# Side-chain swaps in a minibinder against a YecA family protein

The target was a YecA family protein from Chromatiales, and the binder was a 66-residue miniprotein with two helices. All structures and binding changes described here were predicted by computation, and none was measured.

Target sequence: MTDYQRLQQALDSIGALANPAEAHGVLIGMWIGGGPAEQSRWLAELVEDDESPQAVPAELSGLYRDFAEQVTTADNLGLNLVLPGDDAPMTTQVEALIDFAQGVLYGYAIENGPARRALSDEAREVFDDLGDIAQLDPDSVGESDDDAFDIHQIEEYLSSALLVMYLQLHPPLPESAGSQRLQ

Starting design: GISLKKLSNILSPREKRAYIFMIEALQELISILENSGDDSKGTKEMIEAYKRQVAKWKRELANRRP

Predicted starting complex, target first:
Amino acid sequence: MTDYQRLQQALDSIGALANPAEAHGVLIGMWIGGGPAEQSRWLAELVEDDESPQAVPAELSGLYRDFAEQVTTADNLGLNLVLPGDDAPMTTQVEALIDFAQGVLYGYAIENGPARRALSDEAREVFDDLGDIAQLDPDSVGESDDDAFDIHQIEEYLSSALLVMYLQLHPPLPESAGSQRLQ
Amino acid sequence: GISLKKLSNILSPREKRAYIFMIEALQELISILENSGDDSKGTKEMIEAYKRQVAKWKRELANRRP
């Protein structure tokens, strides 16, 4: 069973209607829109009318922690996106990209509403690109190497562009210099 | 709608811009730390780690598809 399938089972166990790509997108969007959101608040958005689950599956708390670490350290050039993997049908991969982009847009909107219009030209460009990704047609792909390459290019873009957008909107403290901060 | 190929082509140079931003942001952080007056061993080790990371990212950027 793949890590993606384990995440799906974990989401199912708490009554979430989101798939893992969408759930990951919502987390990212909430942090972009309002800064660090608590794990419980993220999980509450994934269920229809519910409070945080009493028991949080380790897979979901792990996803939250891994994301929080990615945006607070200088160790990566991009986020590790939660997607079905290269062995999945390409229609499934494109559907996951659509769901991920919709998740990011949703998470941002619930935290920031209309304030999106105050964004830099760069941030606005990323949101426009998310909208374009959300409008892809999963039935327009075959199983060609060109389609696989294009899907990977979009994944790499999302991975780096969303991290950059987060850091531009929520600049980290200039590391911990041990004994000094530059605020 | 937009086709997969067209979108991939539009986004490729934007990914490179994101890499450049990350490299430049880390270089600016290194400069801030070097000019901070903090000569502690922890700060010096952090500066060296960040310099290694910048060098790694520059190599990765140079290897990217044009």

The starting design lay along the target mainly through its first helix. Binder L4, L7 and L11 rested against a patch that included target I133, L136, I151 and I154. Binder K5 formed a salt bridge with target D150, binder R14 with target E125 and D129, and binder R17 with target E125. Farther along, binder A18, F21 and M22 gathered around target V164, while W57 on the binder's second helix met the target loop carrying A74, N76 and L77.

Each step made one or two swaps in the reference, meaning the best design so far, which at first was the starting design. Swap positions always refer to the binder.

1. R to H at position 64, if tested, was expected to come out behind the reference. The arginine, in a loop near the binder's end, had formed a salt bridge with target E156. Histidine is shorter and mostly uncharged, so that attraction may have been lost, but the variant could not be placed reliably on the target.

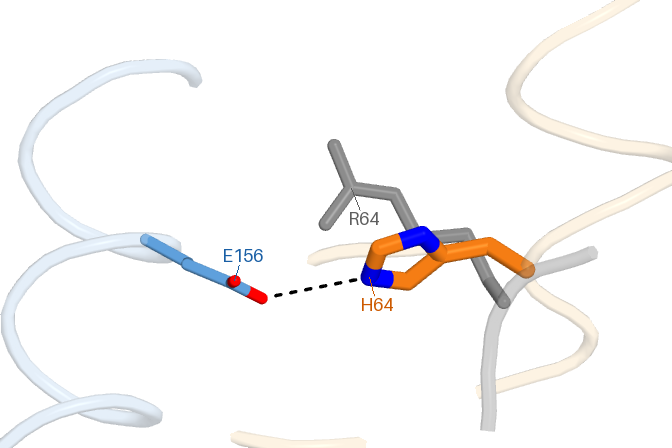
R to H at position 64 beside target E156, with the old side chain in gray, the new one in orange and the target residue in blue. Throughout, dashed lines are the polar contacts of just the one model drawn; a bond that most other predictions lack is treated as absent in the text.

2. Incorporating Y to V at position 50 was predicted to leave affinity about the same. The tyrosine, on the second helix, had only grazed target A74, and valine kept no lasting contact, so there was apparently little to lose. Binder L29 picked up a contact with target L182, and the reference stayed as it was.

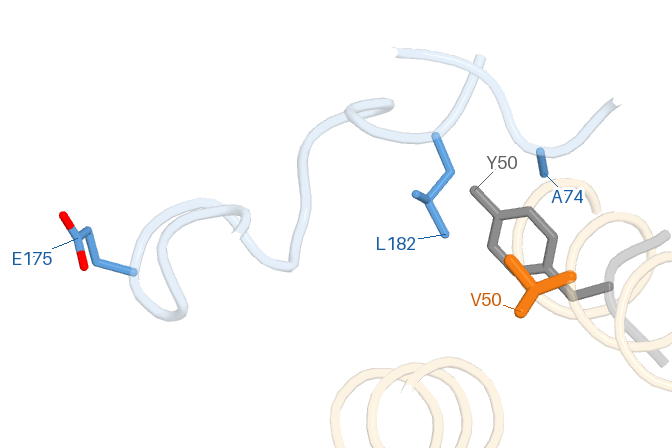
Y to V at position 50, with target A74, E175 and L182.

3. For L to E at position 11 together with R to M at position 65, the predicted direction of binding was downward. Binder L11 had nestled against target D129, I154 and Y157, and binder R65, in the end loop, against target F149. The variant had no dependable pose. A glutamate would plausibly sit badly among nonpolar side chains and beside an aspartate, though the effects of the two swaps could not be separated.

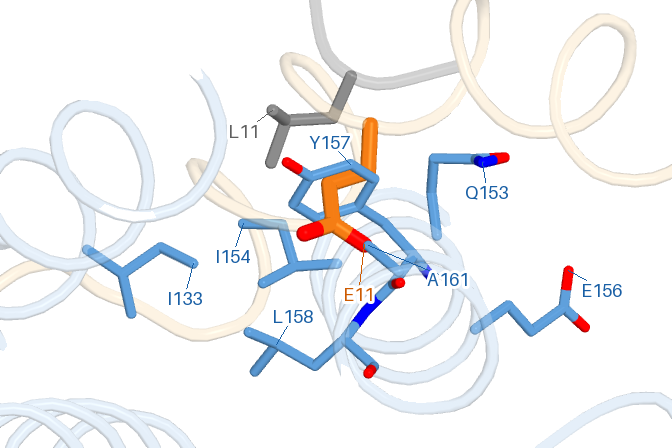
L to E at position 11, with the variant laid onto the earlier pose near target I133, I154 and Y157.

4. What R to Y at position 14 and Y to N at position 50 did, basically, was cut predicted binding sharply. Binder R14 had lain against target Y157 while pairing with target E125 and D129, whereas binder Y50 had hardly reached the target. The missing positive charge was therefore the likelier cause, but neither swap was tried alone and the new arrangement was uncertain.

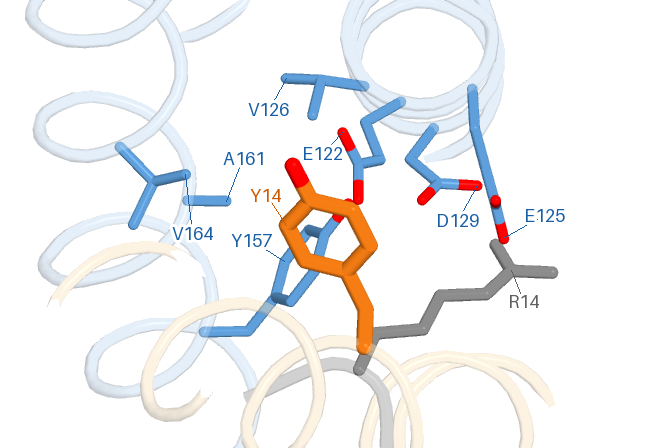
R to Y at position 14, with target residues including E125, D129 and Y157.

5. With L to W at position 33, affinity for the target was predicted to increase greatly. The leucine, at the far end of the first helix, had only brushed target P174. Tryptophan spread across target P172, L173 and P174 and made a hydrogen bond to the backbone of P172. Its flat ring suits proline surfaces, and its ring NH can donate to a backbone carbonyl, which probably anchored this end of the helix. Binder A18, M22 and L26 also gained contacts with target A161, L163 and L167, respectively. This variant became the reference.

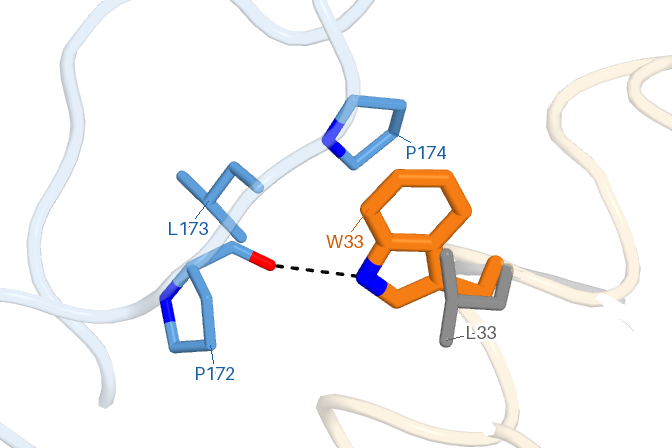
L to W at position 33, with the old binder laid onto the new pose beside target P172, L173 and P174.

6. Relative to the new reference, W to M at position 33 was modelled to bind far worse. Methionine held on to neither the packing against target P172 to P174 nor the backbone hydrogen bond, and contacts shifted along the first helix. A flexible hydrophobic side chain seemed to be a poor substitute for a ring bearing a hydrogen-bond donor. The binder kept W33.

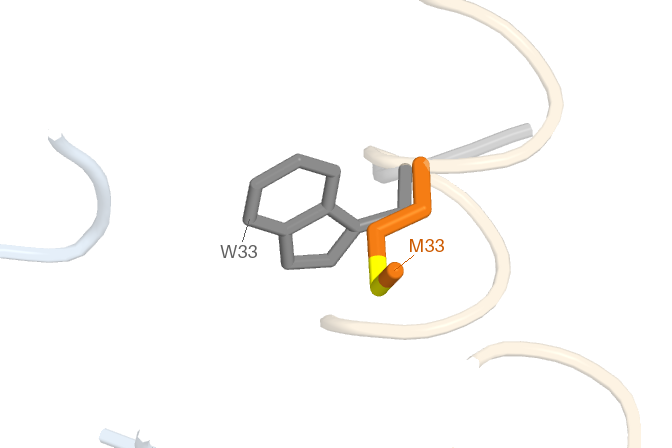
W to M at position 33, with the old binder laid onto the new pose.

7. R to H at position 64, if tested in the binder carrying W33, was expected to come out level with the reference. The salt bridge with target E156 disappeared, while binder I2 gained backbone hydrogen bonds with target Q135 and D137. The same swap had been costly in step 1, so the bridge perhaps mattered less once the tryptophan helped hold the binder. The swap was not kept.

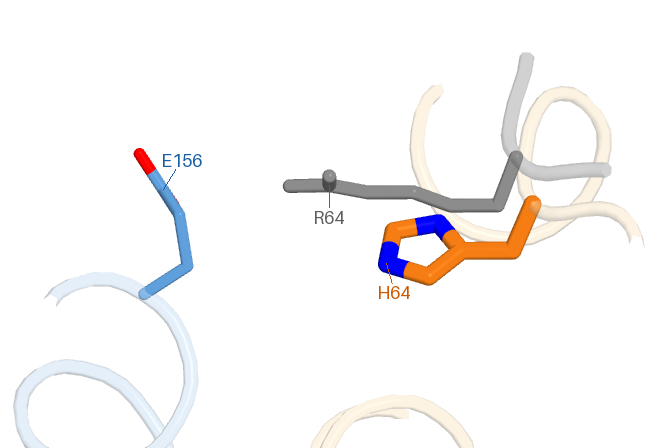
R to H at position 64, with target E156.

8. Incorporating S to F at position 3 and W to V at position 33 was predicted to reduce affinity severely. Binder S3, in the opening loop, had made only glancing contact with target L136, and the variant gave no trustworthy pose. Valine has neither tryptophan's reach nor its donor for target P172. Judging by step 6, that could have explained the drop, although a cost from the phenylalanine remained possible.

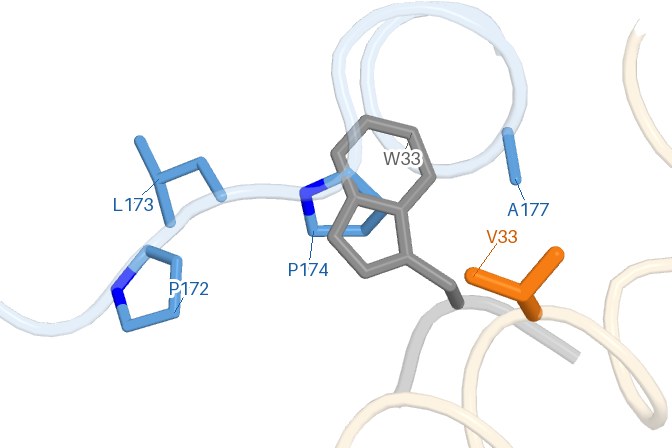
W to V at position 33, with target P172, L173, P174 and A177.

9. For F to E at position 21 combined with E to K at position 60, predicted binding moved upward. On the second helix, binder E60 had scarcely met target L77. Lysine packed against that residue, hydrogen-bonded to its backbone and formed a salt bridge with target E156. On the first helix, binder E21 lay against target E122 as the phenylalanine had, but now brought like charges together. New hydrogen bonds also joined binder E15 to target Q153 and binder Y19 to target E156. The lysine's chemistry looked more favorable, but neither swap was isolated. Both were carried into the new reference.

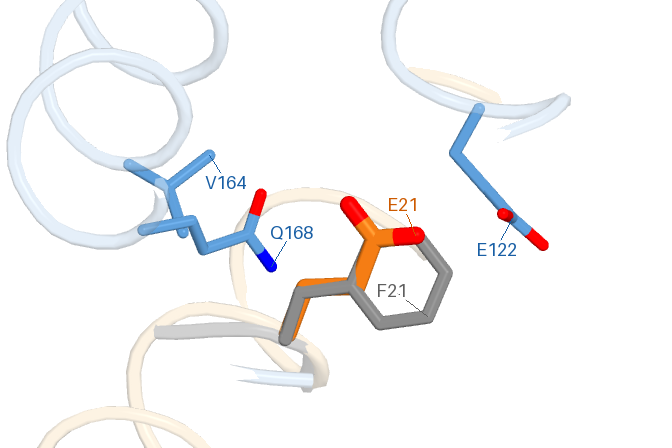
F to E at position 21, with target E122, V164 and Q168.

10. What L to Y at position 7 and S to H at position 12 did was lower computed binding by a wide margin. Tyrosine retained the leucine's contacts with target D132, I133, L136 and I154 and added hydrogen bonds to target D129. Histidine, like serine, only skimmed target Q153. Nearby, binder K5, S8 and L11 lost packing against target D150, Q153 and D129, respectively. The bulkier ring may have displaced its neighbors, though the histidine could not be cleared of blame. Extra hydrogen bonds had not guaranteed a better design.

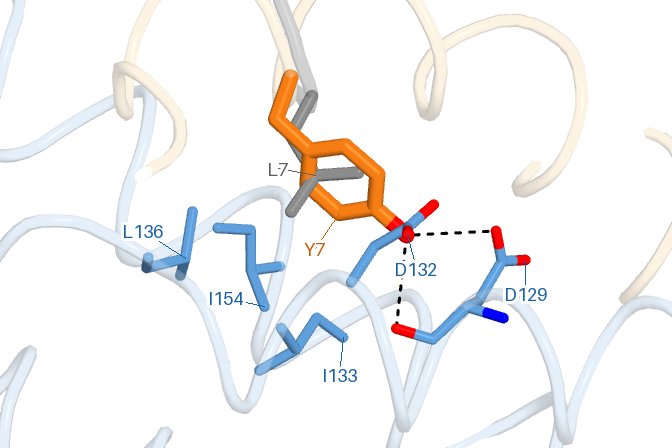
L to Y at position 7, with target D129, D132, I133, L136 and I154.

11. With W to Y at position 33 and R to F at position 64, affinity was expected to stay put. Tyrosine reproduced the packing against target P172, L173 and P174 and the hydrogen bond to the P172 backbone, supporting the idea that this site favored an aromatic donor. Binder R64 no longer had a stable target contact in this reference, and phenylalanine found none. Neither swap was carried forward.

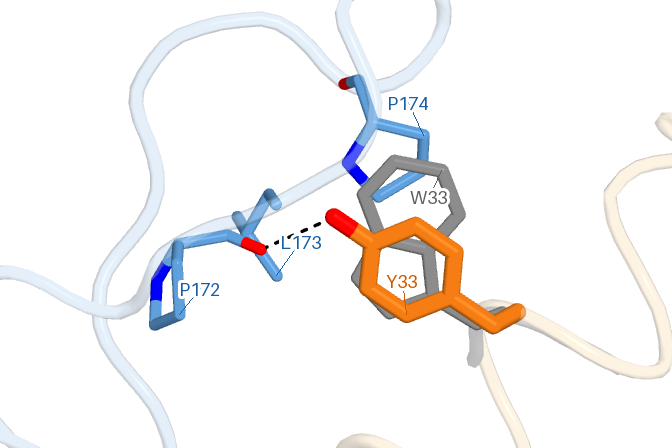
W to Y at position 33, with target P172, L173 and P174.

12. Relative to the reference, A to I at position 25 was predicted to bind about the same. The alanine, on the first helix, had lightly touched target L167, Q168 and L182. Isoleucine settled against these and target V164, but binder E28 lost its hydrogen bond to the backbone of target Q183. The gain and loss may have cancelled, and the alanine stayed.

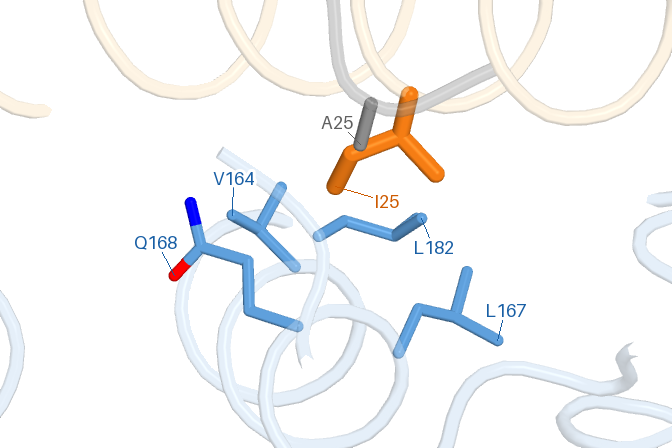
A to I at position 25, with target V164, L167, Q168 and L182.

13. R to H at position 64, if tested in the binder that now also carried E21 and K60, was expected to finish even with the reference. Neither side chain engaged the target consistently, perhaps because binder K60 had taken over as the partner of target E156. Links from binder Y19 to target E156 and from binder K56 to target D75 dropped out without evident cost. The reference was unchanged.

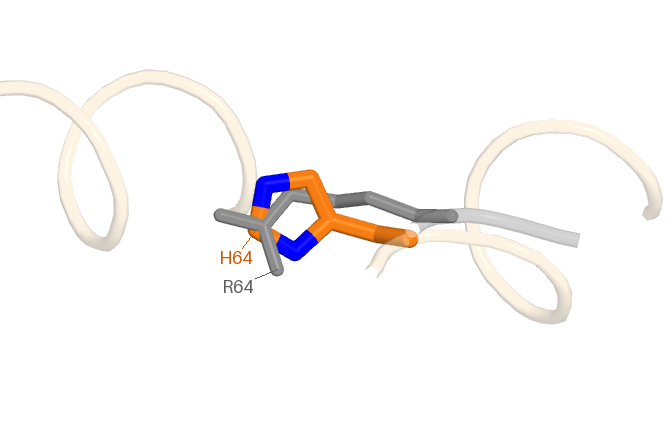
R to H at binder position 64.

14. Incorporating E to L at position 15 was not predicted to alter affinity appreciably. The glutamate, on the first helix, had hydrogen-bonded to target Q153 but sat close to the like charge of target E156. Leucine removed both features and preserved the packing against target E156 and Y157. Relief from repulsion may have balanced the lost bond, and the swap was not adopted.

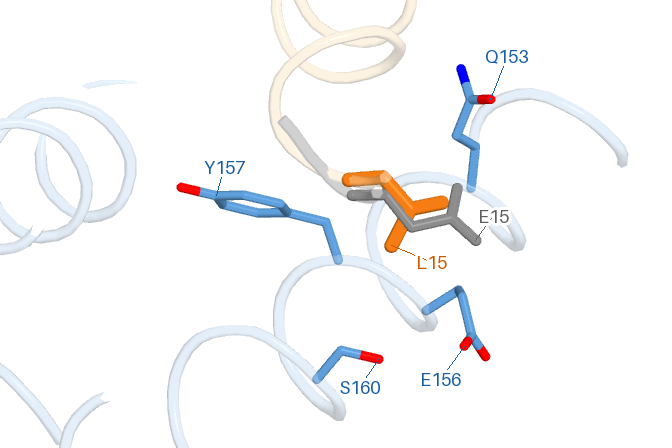
E to L at position 15, with target Q153, E156, Y157 and S160.

15. For R to V at position 14, the direction of predicted binding was steeply downward. Valine gave up the salt bridges with target E125 and D129 and the packing against target Y157, making no stable contact in return. Binder S8, E15 and A18 lost contacts too. This lone swap tied the loss to position 14, where arginine's length and charge probably both mattered.

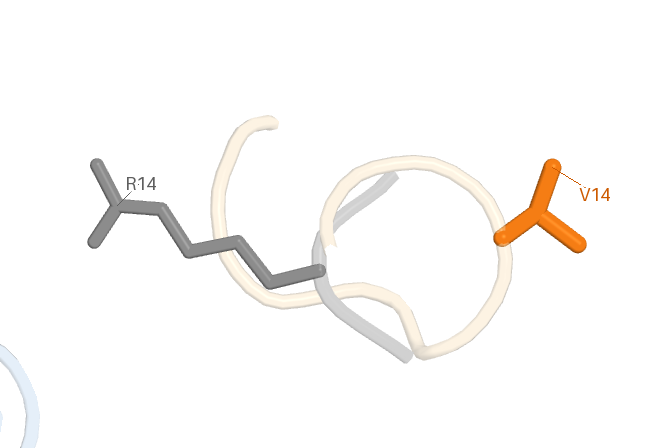
R to V at position 14, with the old binder laid onto the new pose.

16. What R to L at position 14 and Y to P at position 50 did, in essence, was weaken modelled binding greatly. No reliable pose emerged, but leucine offered no charge for target E125 and D129, which fitted the other replacements of this arginine. Binder Y50 had rested on target A74 in this reference, and proline could also have distorted the second helix, so both swaps may have contributed.

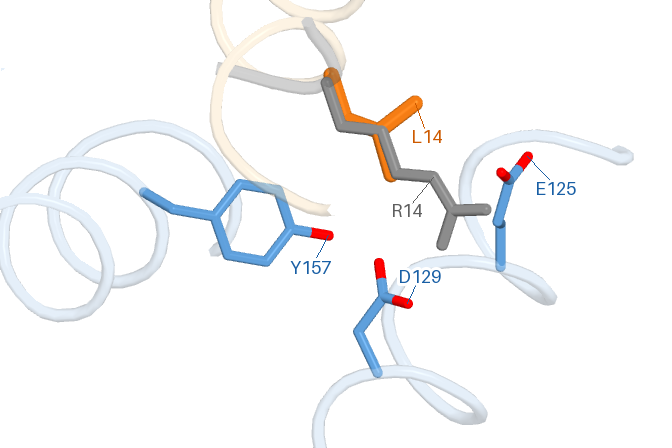
R to L at position 14, with target E125, D129 and Y157.

17. With E to I at position 28 and L to V at position 29, both on the first helix, affinity was predicted to hold steady. Isoleucine lost the glutamate's hydrogen bond to the backbone of target Q183 and most of its contact with target L182. Valine met target P172 as leucine had. New packing of binder M22 and A25 against target L167 may have compensated, and the reference stood.

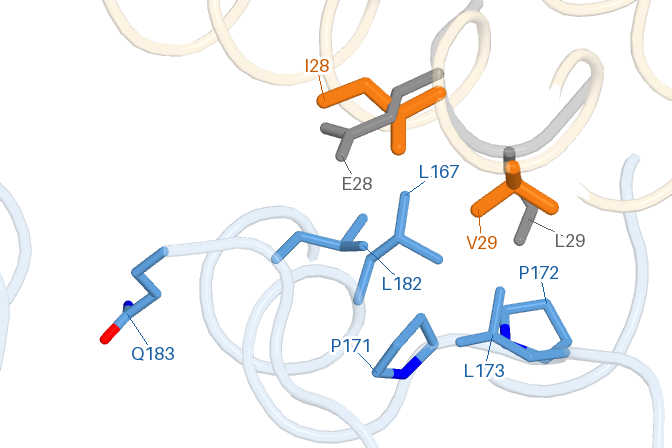
L to V at position 29 and E to I at position 28, with target residues including L167, P172, L182 and Q183.

The best design overall was the one from step 9, predicted to bind far better than the start. It carried L to W at position 33, F to E at position 21 and E to K at position 60.

Final design: GISLKKLSNILSPREKRAYIEMIEALQELISIWENSGDDSKGTKEMIEAYKRQVAKWKRKLANRRP

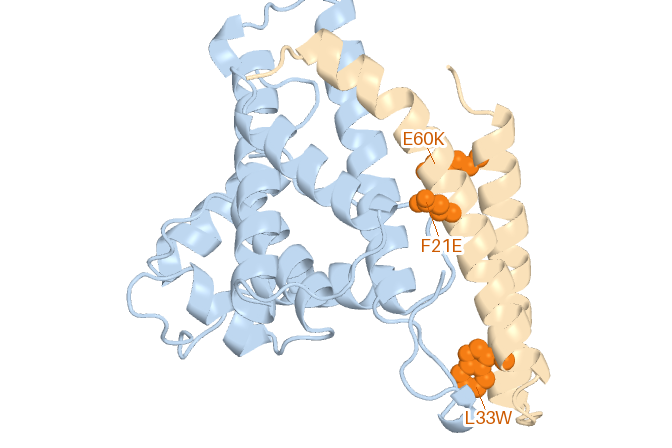
The whole final complex, with the target in pale blue, the binder in pale orange and the side chains that differ from the start as orange spheres.

Against this target, the predictions favored a first helix held at both ends. Near its beginning, binder L4, L7 and L11 covered the nonpolar patch around target I133, L136 and I154, while binder K5, R14 and R17 met the surrounding acids. The evidence for a long, positive side chain was clearest at position 14. At the far end, position 33 called for an aromatic ring able to donate a hydrogen bond to the backbone of target P172, either tryptophan or tyrosine. On the second helix, binder W57 and K60 met the loop around target L77, with the lysine also reaching target E156, although its benefit was seen only alongside binder E21.

The predictions argued against uncharged residues at binder position 14 and nonaromatic ones at 33. Glutamate at 11, tyrosine at 7 and proline at 50 were also suspect, though each appeared only in a paired swap. Binder positions 15, 25, 28 and 29 tolerated the replacements tried, as did 64 once the tryptophan was in place, but none of those swaps brought a predicted gain.